# Shaping a minibinder against an Aeromonas signal peptidase

The target was an S26 family signal peptidase from Aeromonas, possibly a single domain of the full protein. The site ran along its largely hydrophobic N-terminal helical stretch and onto the neighbouring loops and strands. The binder was a 66-residue minibinder with three helices.

Target sequence: MTKQHYLLAGTLCAAAIMSTLPSYLVMPISSSVRPSLLIKLSGVTPKKGDYVTFELHNDKLKGGHAFLTKRVGCVAGDTLENRAGAFFCNGDFMVIALDKDGYGRALSQFIFNGIIPANKAFMVGDNPNSYDSRYWGLTPLDNAVYSFPIF

Starting binder: MSDDDFLEKFNDGYYEEENKRRTKEFMEKFFIIAVKIVLEYGGGELAKLLVKILASAYRKAVKKLQ

Computed backbone of the complex, before any changes:
């Protein structure tokens, strides 16, 4: 193949990427999850350990809602336990809730011990300071979009 | 402090408008790099055609993010 063939093929690939991908990209504002670029893939059922993007409605958020990217920590059918602010999934430690937010305000923990119901998941960030299911509780999985980490 | 700062203090947040802005910046950088490669390795009429193809795709990307 000639240099011109490689250049043409590369250009067409770049053009296809630019014309199709932008609406699927997620660039998280914070470091609550390690990936800085993800791609949303509708039609993929999220599993434990996968990243997902979803809308959270919460009075603490600017405008009453935000789109968040988190990792699925514990899923329907798993046993979720809260032992004094430490959360366990099927007996395995996941995360620990903080007592105060970054402004020194008290945080209420999610209190749940039992089997996670259908279509619900416990969402976790990769950072100890993540605002996630430790505080807001179980998240409906049916409106969460599987998000594949690029980097 | 206002409730509007809540997610910043958790190092959290994904706001749709900020995501669109960051995606535009990423697409712009990607576009500029692609054009530089085409101009460095392309010749004459081929380079003009390939830059035109890239520019068309870039305009589509920006339009999707409005």
């Amino acid at each position: 193949m000639t240099k011109q063939h490689y250049l043409l093929a590369g250009t067409l690939c770049a053009a296809a990427i630019m014309s199709t991908l932008p609406s699927y990209l997620v660039m998280p504002i914070s470091s609550s999850v390690r990936p800085s670029l993800l791609i949303k893939l509708s039609g993929v059922t999220p599993k434990k350990g996968d990243y997902v993007t979803f809308e959270l409605h919460n009075d603490k958020l600017k405008g009453g809602h935000a789109f968040l990217t988190k990792r699925v920590g514990c899923v329907a059918g798993d046993t979720l336990e809260n032992r004094a602010g430490a959360f366990f999934c099927n007996g395995d430690f996941m995360v620990i809730a903080l007592d105060k937010d970054g402004y020194g305000r008290a945080l209420s923990q999610f209190i749940f011990n039992g089997i996670i119901p259908a279509n619900k998941a416990f969402m976790v960030g990769d950072n100890p300071n993540s605002y996630d299911s430790r505080y807001w509780g179980l998240t409906p999985l049916d409106n969460a979009v599987y998000s594949f980490p690029i980097f | 402090m206002s409730d509007d700062d809540f997610l910043e203090k958790f190092n959290d947040g994904y706001y749709e408008e900020e995501n669109k802005r960051r995606t535009k910046e990423f697409m712009e950088k990607f576009f500029i790099i692609a054009v530089k490669i085409v101009l460095e390795y392309g010749g004459g009429e081929l380079a003009k055609l390939l830059v035109k193809i890239l520019a068309s795709a870039y305009r589509k990307a920006v339009k999707k993010l409005q």

All structures and binding effects here are computed predictions, not experimental findings. Each step was compared with the parent sequence, meaning the best design up to that point, and substitutions always refer to the binder.

## Step 1: F6I+E18I

The complex with the F6I+E18I variant was predicted to be weaker than with the parent sequence. Phe6, in the binder's first helix, had rested against target Lys60 and Tyr131, and Glu18, in the second, against target Ile29. The variant could not be placed reliably, so neither substitution could be singled out, and both were dropped.

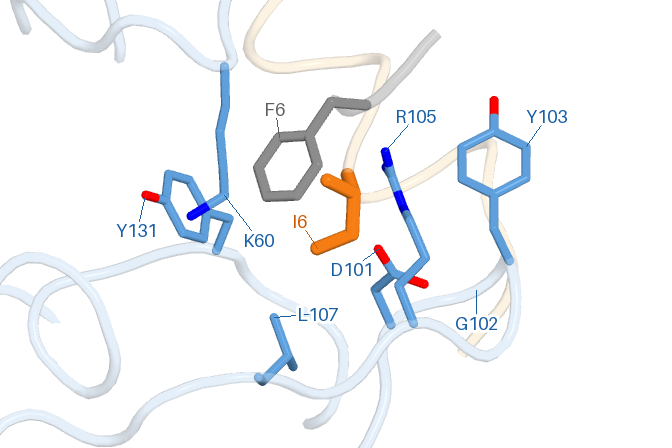
F6I laid onto the earlier pose near target Lys60 and Tyr131, with the old side chain gray, the new one orange and target residues blue. Each close-up shows one of several predicted models, with close polar atoms joined by dashes; a bond that most other predictions lack is treated as absent in the text.

## Step 2: I53T+K60E

It seemed that I53T+K60E left predicted affinity lower. In the binder's third helix, Ile53 had lain against target Thr11 and Leu12, while Lys60 only grazed target Ser19. Threonine offers less hydrophobic surface and glutamate reverses a charge, but with no dependable pose the cause stayed open. The pair was discarded.

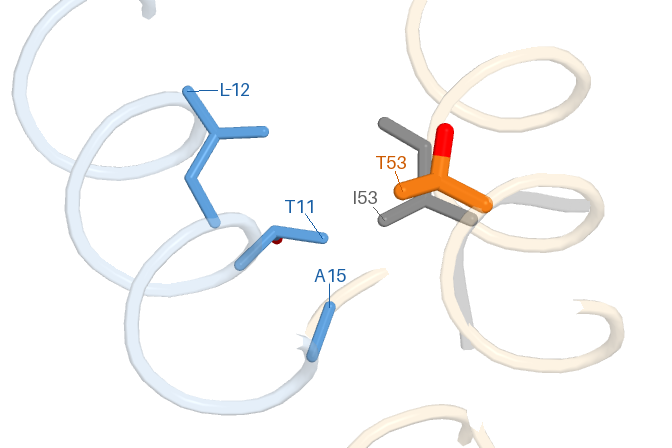
I53T beside target Thr11, Leu12 and Ala15.

## Step 3: E16L+Y41L

Against the parent sequence, E16L+Y41L was predicted to leave binding about unchanged. Both positions lie in the second helix. Leu16 touched target Phe67 as glutamate had. Tyr41 had leaned on target Lys3, whereas Leu41 hydrogen-bonded to it through its own backbone and reached target Leu7. The leucines appeared tolerated, but were not kept.

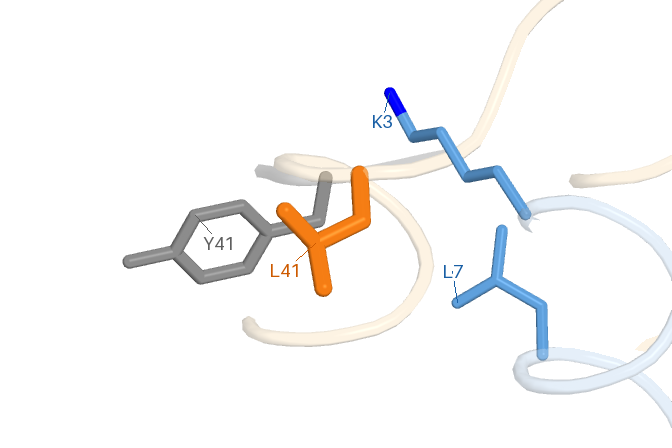
Y41L with target Lys3 and Leu7.

## Step 4: F6E

The F6E variant was modelled as binding less tightly than the parent sequence. It replaced the ring that had met target Lys60 and Tyr131 with a carboxylate, and no trustworthy pose emerged. Together with step 1, this hinted that an aromatic residue suited position 6. Phenylalanine stayed.

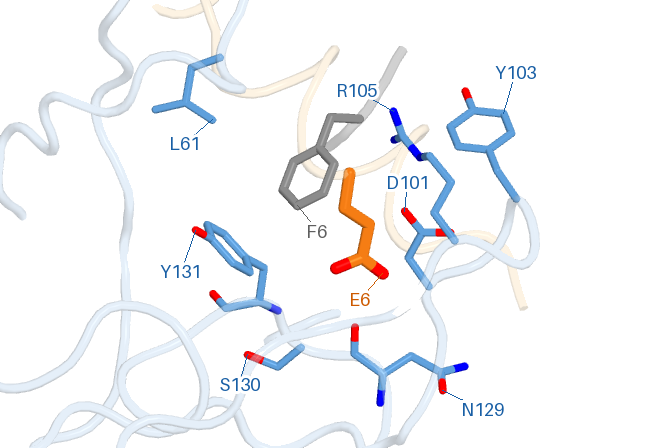
F6E laid onto the earlier pose, near target Leu61, Asp101, Arg105 and Tyr131.

## Step 5: L50D

L50D appeared to leave predicted affinity where it was. Leu50, in the third helix, had contacted target Leu7 and Thr11. Aspartate lost the former but hydrogen-bonded to the latter, while binder Tyr15 and Asn19 picked up target Leu68 and Val26, respectively. The threonine hydroxyl may have made a polar neighbour acceptable. The parent sequence was retained.

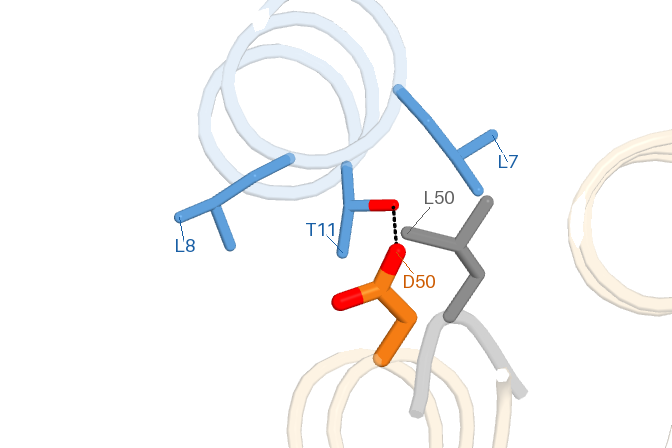
L50D near target Leu7, Leu8 and Thr11.

## Step 6: T23V

T23V was predicted to make a better binder than the parent sequence. Thr23, in the second helix, had sat against target Pro22 and Leu25. Valine kept both and added target Met27, and binder Tyr14 gained target Ile29. Swapping a hydroxyl for a methyl preserves the shape, and probably suited these nonpolar neighbours better. T23V was carried forward.

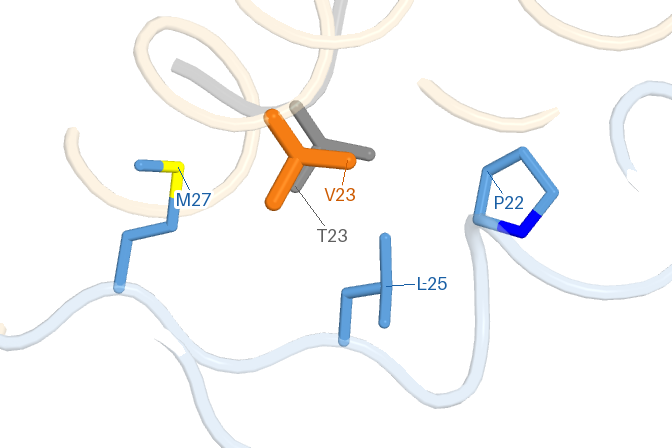
T23V among target Pro22, Leu25 and Met27.

## Step 7: N11G+A34N

The N11G+A34N variant was computed to bind more tightly than the parent sequence. Asn11, in the loop after the first helix, had touched target Ser30 and hydrogen-bonded to target Ser32 and Asn127. Gly11 instead bonded to Ser30 through its backbone. In the second helix, Ala34 had no steady partner, and Asn34 merely brushed target Ala14.

Elsewhere, binder Tyr15 gained a hydrogen bond to the backbone of target Lys62 and binder Tyr58 reached target Met18, while the first helix lost its contacts with target Lys60 and Tyr103. Glycine may have let the loop settle, but neither substitution was tested alone. Both joined the parent sequence.

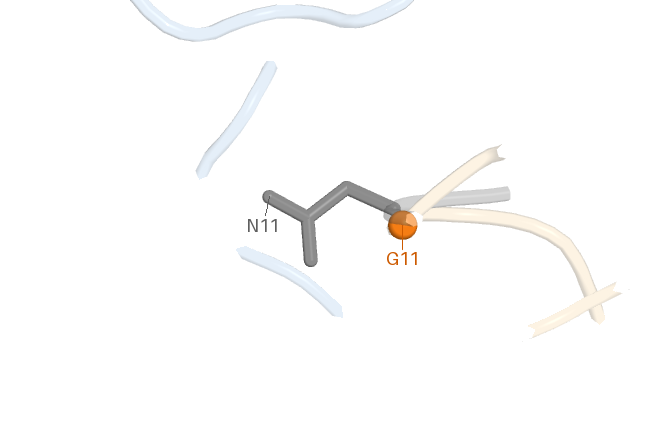
N11G with the old binder laid onto the new pose, and no target residue close enough to draw.

## Step 8: F31I

It looked as though F31I left predicted affinity far lower. Phe31, in the second helix, had rested on target Met18. Isoleucine still did, but the pose shifted, and binder Gly11 and Tyr15 lost their hydrogen bonds to the target. Aromatic rings pair well with methionine, and a smaller, beta-branched side chain may have been a poor support. It was rejected.

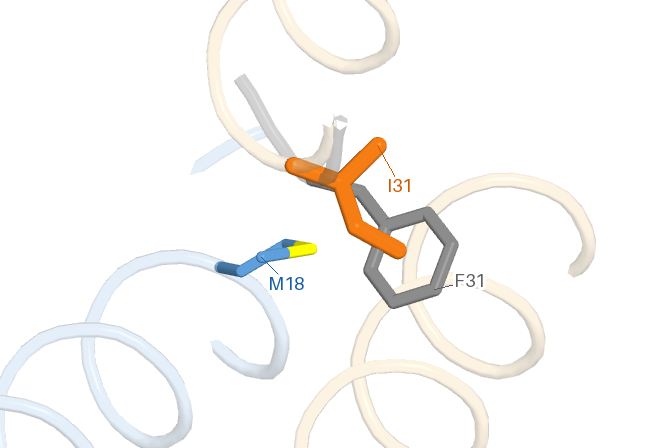
F31I against target Met18.

## Step 9: L54N

Relative to the parent sequence, L54N was expected to give a much poorer binder. Leu54, in the third helix, had spanned target Thr11 and Met18. Asparagine kept only Met18, and the pose moved, rearranging contacts around the binder's first helix and loop. A polar amide probably fitted this hydrophobic face badly, and leucine remained.

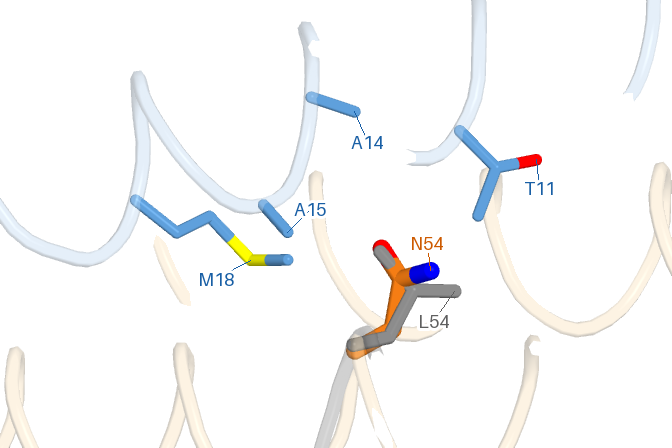
L54N near target Thr11, Ala14, Ala15 and Met18.

## Step 10: N19L

The complex with the N19L variant was predicted to be far weaker than with the parent sequence. Asn19, in the second helix, had hydrogen-bonded to the backbone of target Leu25 and Met27. Leucine could only lean on target Val26, and binder Val23 lost Met27 too. Despite its hydrophobic side chains, this target loop apparently needed a polar partner for its backbone. Asparagine stayed.

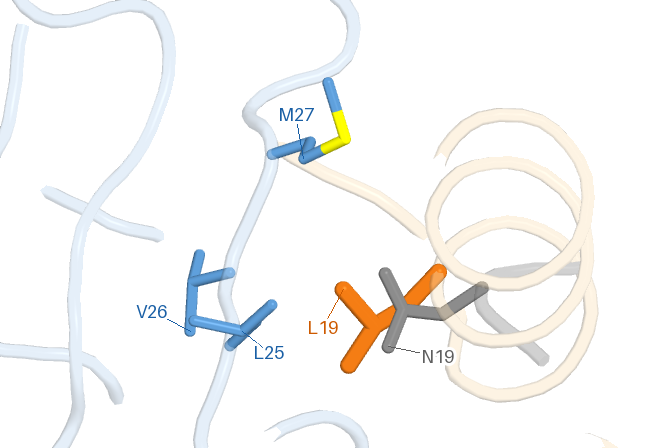
N19L beside target Leu25, Val26 and Met27.

## Step 11: D12M+F30E

D12M+F30E seemed to lower predicted affinity sharply. Asp12, in the binder's loop, had formed a salt bridge with target Lys70 and a hydrogen bond with target Ser32. Methionine traded these for contacts with target Val33, Pro35 and Thr69, including a backbone hydrogen bond to Thr69.

Phe30, in the second helix, had covered target Ala14, Ile17 and Met18. Glutamate scarcely reached Met18, which binder Leu54 and Tyr58 also lost. Either the broken charge pair or the disrupted hydrophobic cluster could have been responsible. Neither substitution was kept.

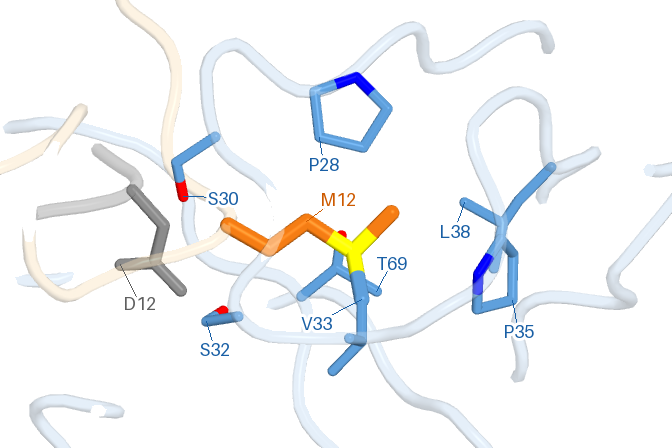
D12M with target Ser32, Val33, Pro35 and Thr69 among its neighbours.

## Step 12: M1Y

M1Y was predicted to leave the binder about as good as the parent sequence. The terminal Met1 had only skimmed target Lys60, whereas tyrosine lay against target Asn129. The pose shifted, and binder Gly11 and Asp12 lost their hydrogen bonds to target Ser30 and Ser32, suggesting that those bonds were not decisive on their own. Methionine was retained.

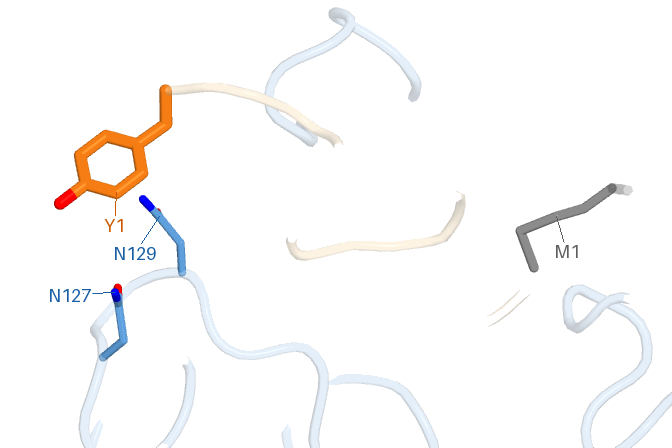
M1Y near target Asn127 and Asn129, with the old binder laid onto the new pose.

## Step 13: F6Y+F10W

The F6Y+F10W variant was modelled as binding about as tightly as the parent sequence. By then, in the first helix, Phe6 touched target Leu56, Asn58 and Leu61, and Phe10 touched target Leu56, Leu68, Tyr131 and Trp136. Tyr6 had no steady partner, and Trp10 kept only Tyr131. Both remained aromatic, but the contacts did not explain the unchanged result. The pair was left behind.

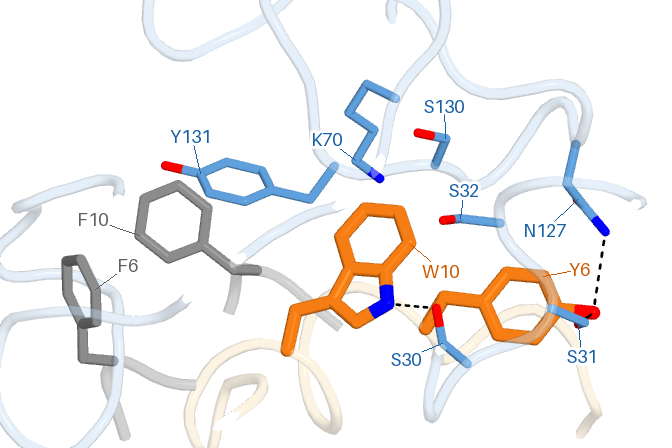
F6Y+F10W, with target residues including Ser32, Lys70 and Tyr131.

## Step 14: L54I

It appeared that L54I left predicted affinity lower. Isoleucine kept leucine's contacts with target Thr11 and Met18, but others slipped, including binder Phe26 with target Met27. The penalty was smaller than with asparagine, suggesting that hydrophobicity helped at position 54 and that leucine's shape mattered as well. The substitution was dropped.

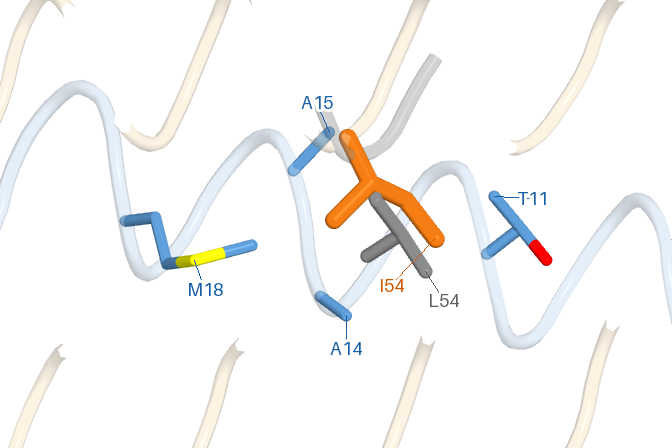
L54I beside target Thr11, Ala14, Ala15 and Met18.

## Step 15: G11T+Y14V

Compared with the parent sequence, G11T+Y14V was predicted to give a poorer binder. In the binder's loop, Thr11 hardly met target Ser30, losing glycine's backbone hydrogen bond. Tyr14 had touched target Val26, Ile29 and Phe67 and bonded backbone to backbone with Phe67, whereas valine kept only a contact with Phe67. A stiffer loop or the missing ring could have been the cause. Both were discarded.

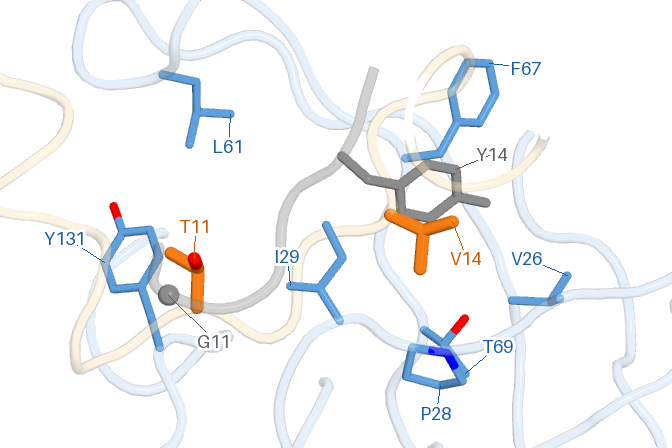
G11T+Y14V near target Val26, Ile29 and Phe67.

## Step 16: R22F

The R22F variant was computed to bind far less tightly than the parent sequence. Arg22, in the second helix, had lain along target Met27 and hydrogen-bonded to the backbone of target Pro28. Phenylalanine touched Met27 and target Ile29 but could not make that bond. As at position 19, hydrophobic contact seemed a poor replacement for a bond to the target's backbone. Arginine stayed.

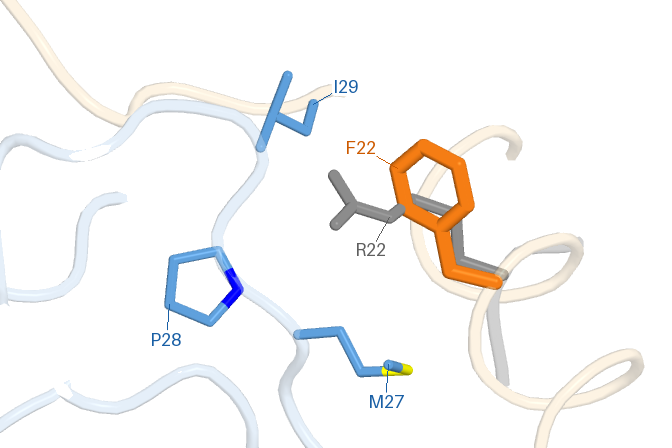
R22F alongside target Met27, Pro28 and Ile29.

## Step 17: F31L

F31L seemed to leave predicted affinity lower. Leucine still met target Met18, as phenylalanine had, but binder Tyr14 and Tyr15 lost target Ile29 and Lys62, respectively. It cost less than isoleucine, perhaps because it sits more comfortably in a helix, yet neither matched the ring. It was not adopted.

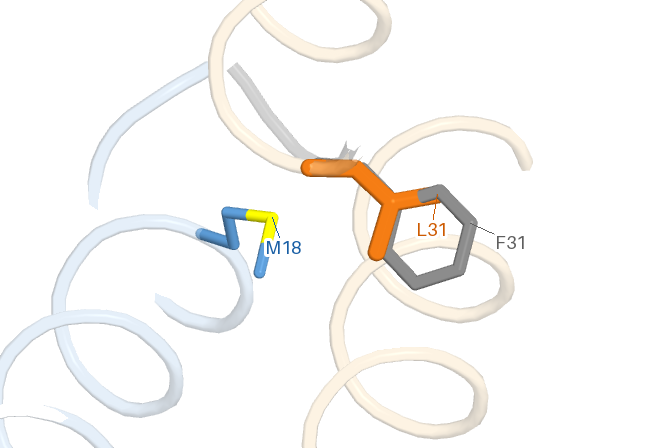
F31L against target Met18.

## Step 18: K64Q

Against the parent sequence, K64Q was predicted to give a better binder. Lys64, near the end of the third helix, had hydrogen-bonded to the backbone of target Ser19. Glutamine kept that bond, added one to the backbone of target Ser23 and rested against target Pro22. Its amide, which can both donate and accept hydrogen bonds, probably suited this stretch better. K64Q was kept.

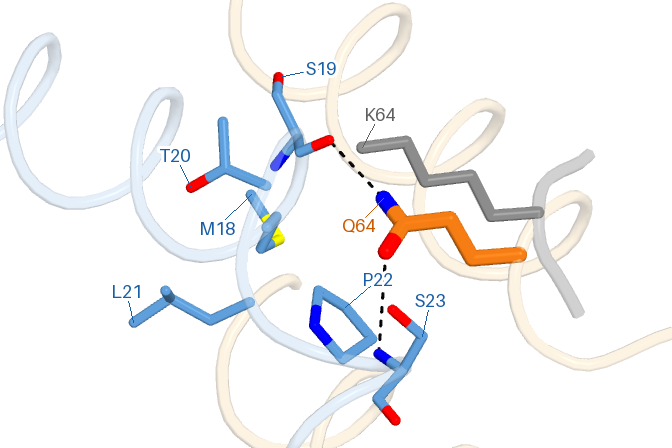
K64Q with target Ser19, Pro22 and Ser23 among its neighbours.

## What this target wants from a binder

The best design combined N11G+T23V+A34N+K64Q. It was predicted to bind far better than the start, with a confidently modelled interface.

Final binder: MSDDDFLEKFGDGYYEEENKRRVKEFMEKFFIINVKIVLEYGGGELAKLLVKILASAYRKAVKQLQ

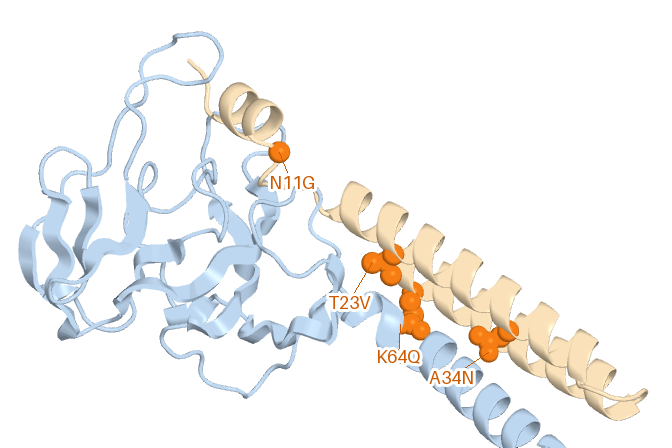
The final complex, with the target pale blue, the binder pale orange and the side chains that differ from the start as orange spheres.

The predictions favored a well-fitted hydrophobic cluster around target Met18, with phenylalanine at binder position 31 and leucine at 54. Even similar hydrophobic replacements fared worse. Binder Phe30 belonged to the same cluster, though it was never changed alone. Nearby, valine was preferred to threonine at binder position 23, facing target Pro22, Leu25 and Met27.

They also favored polar side chains that reach the target's backbone: binder Asn19 for target Leu25 and Met27, binder Arg22 for target Pro28, and binder Gln64 for target Ser19 and Ser23.

With less certainty, since the evidence came mostly from paired substitutions, they favored an aromatic residue at binder position 6 and a loop carrying Gly11, Asp12 and Tyr14, the last two meeting target Lys70 and Phe67. Binder positions 1, 16, 41 and 50 accepted the replacements tried. What the predictions argued against most was reshaping the Met18 cluster, making it polar, or trading a hydrogen bond to the target's backbone for hydrophobic bulk.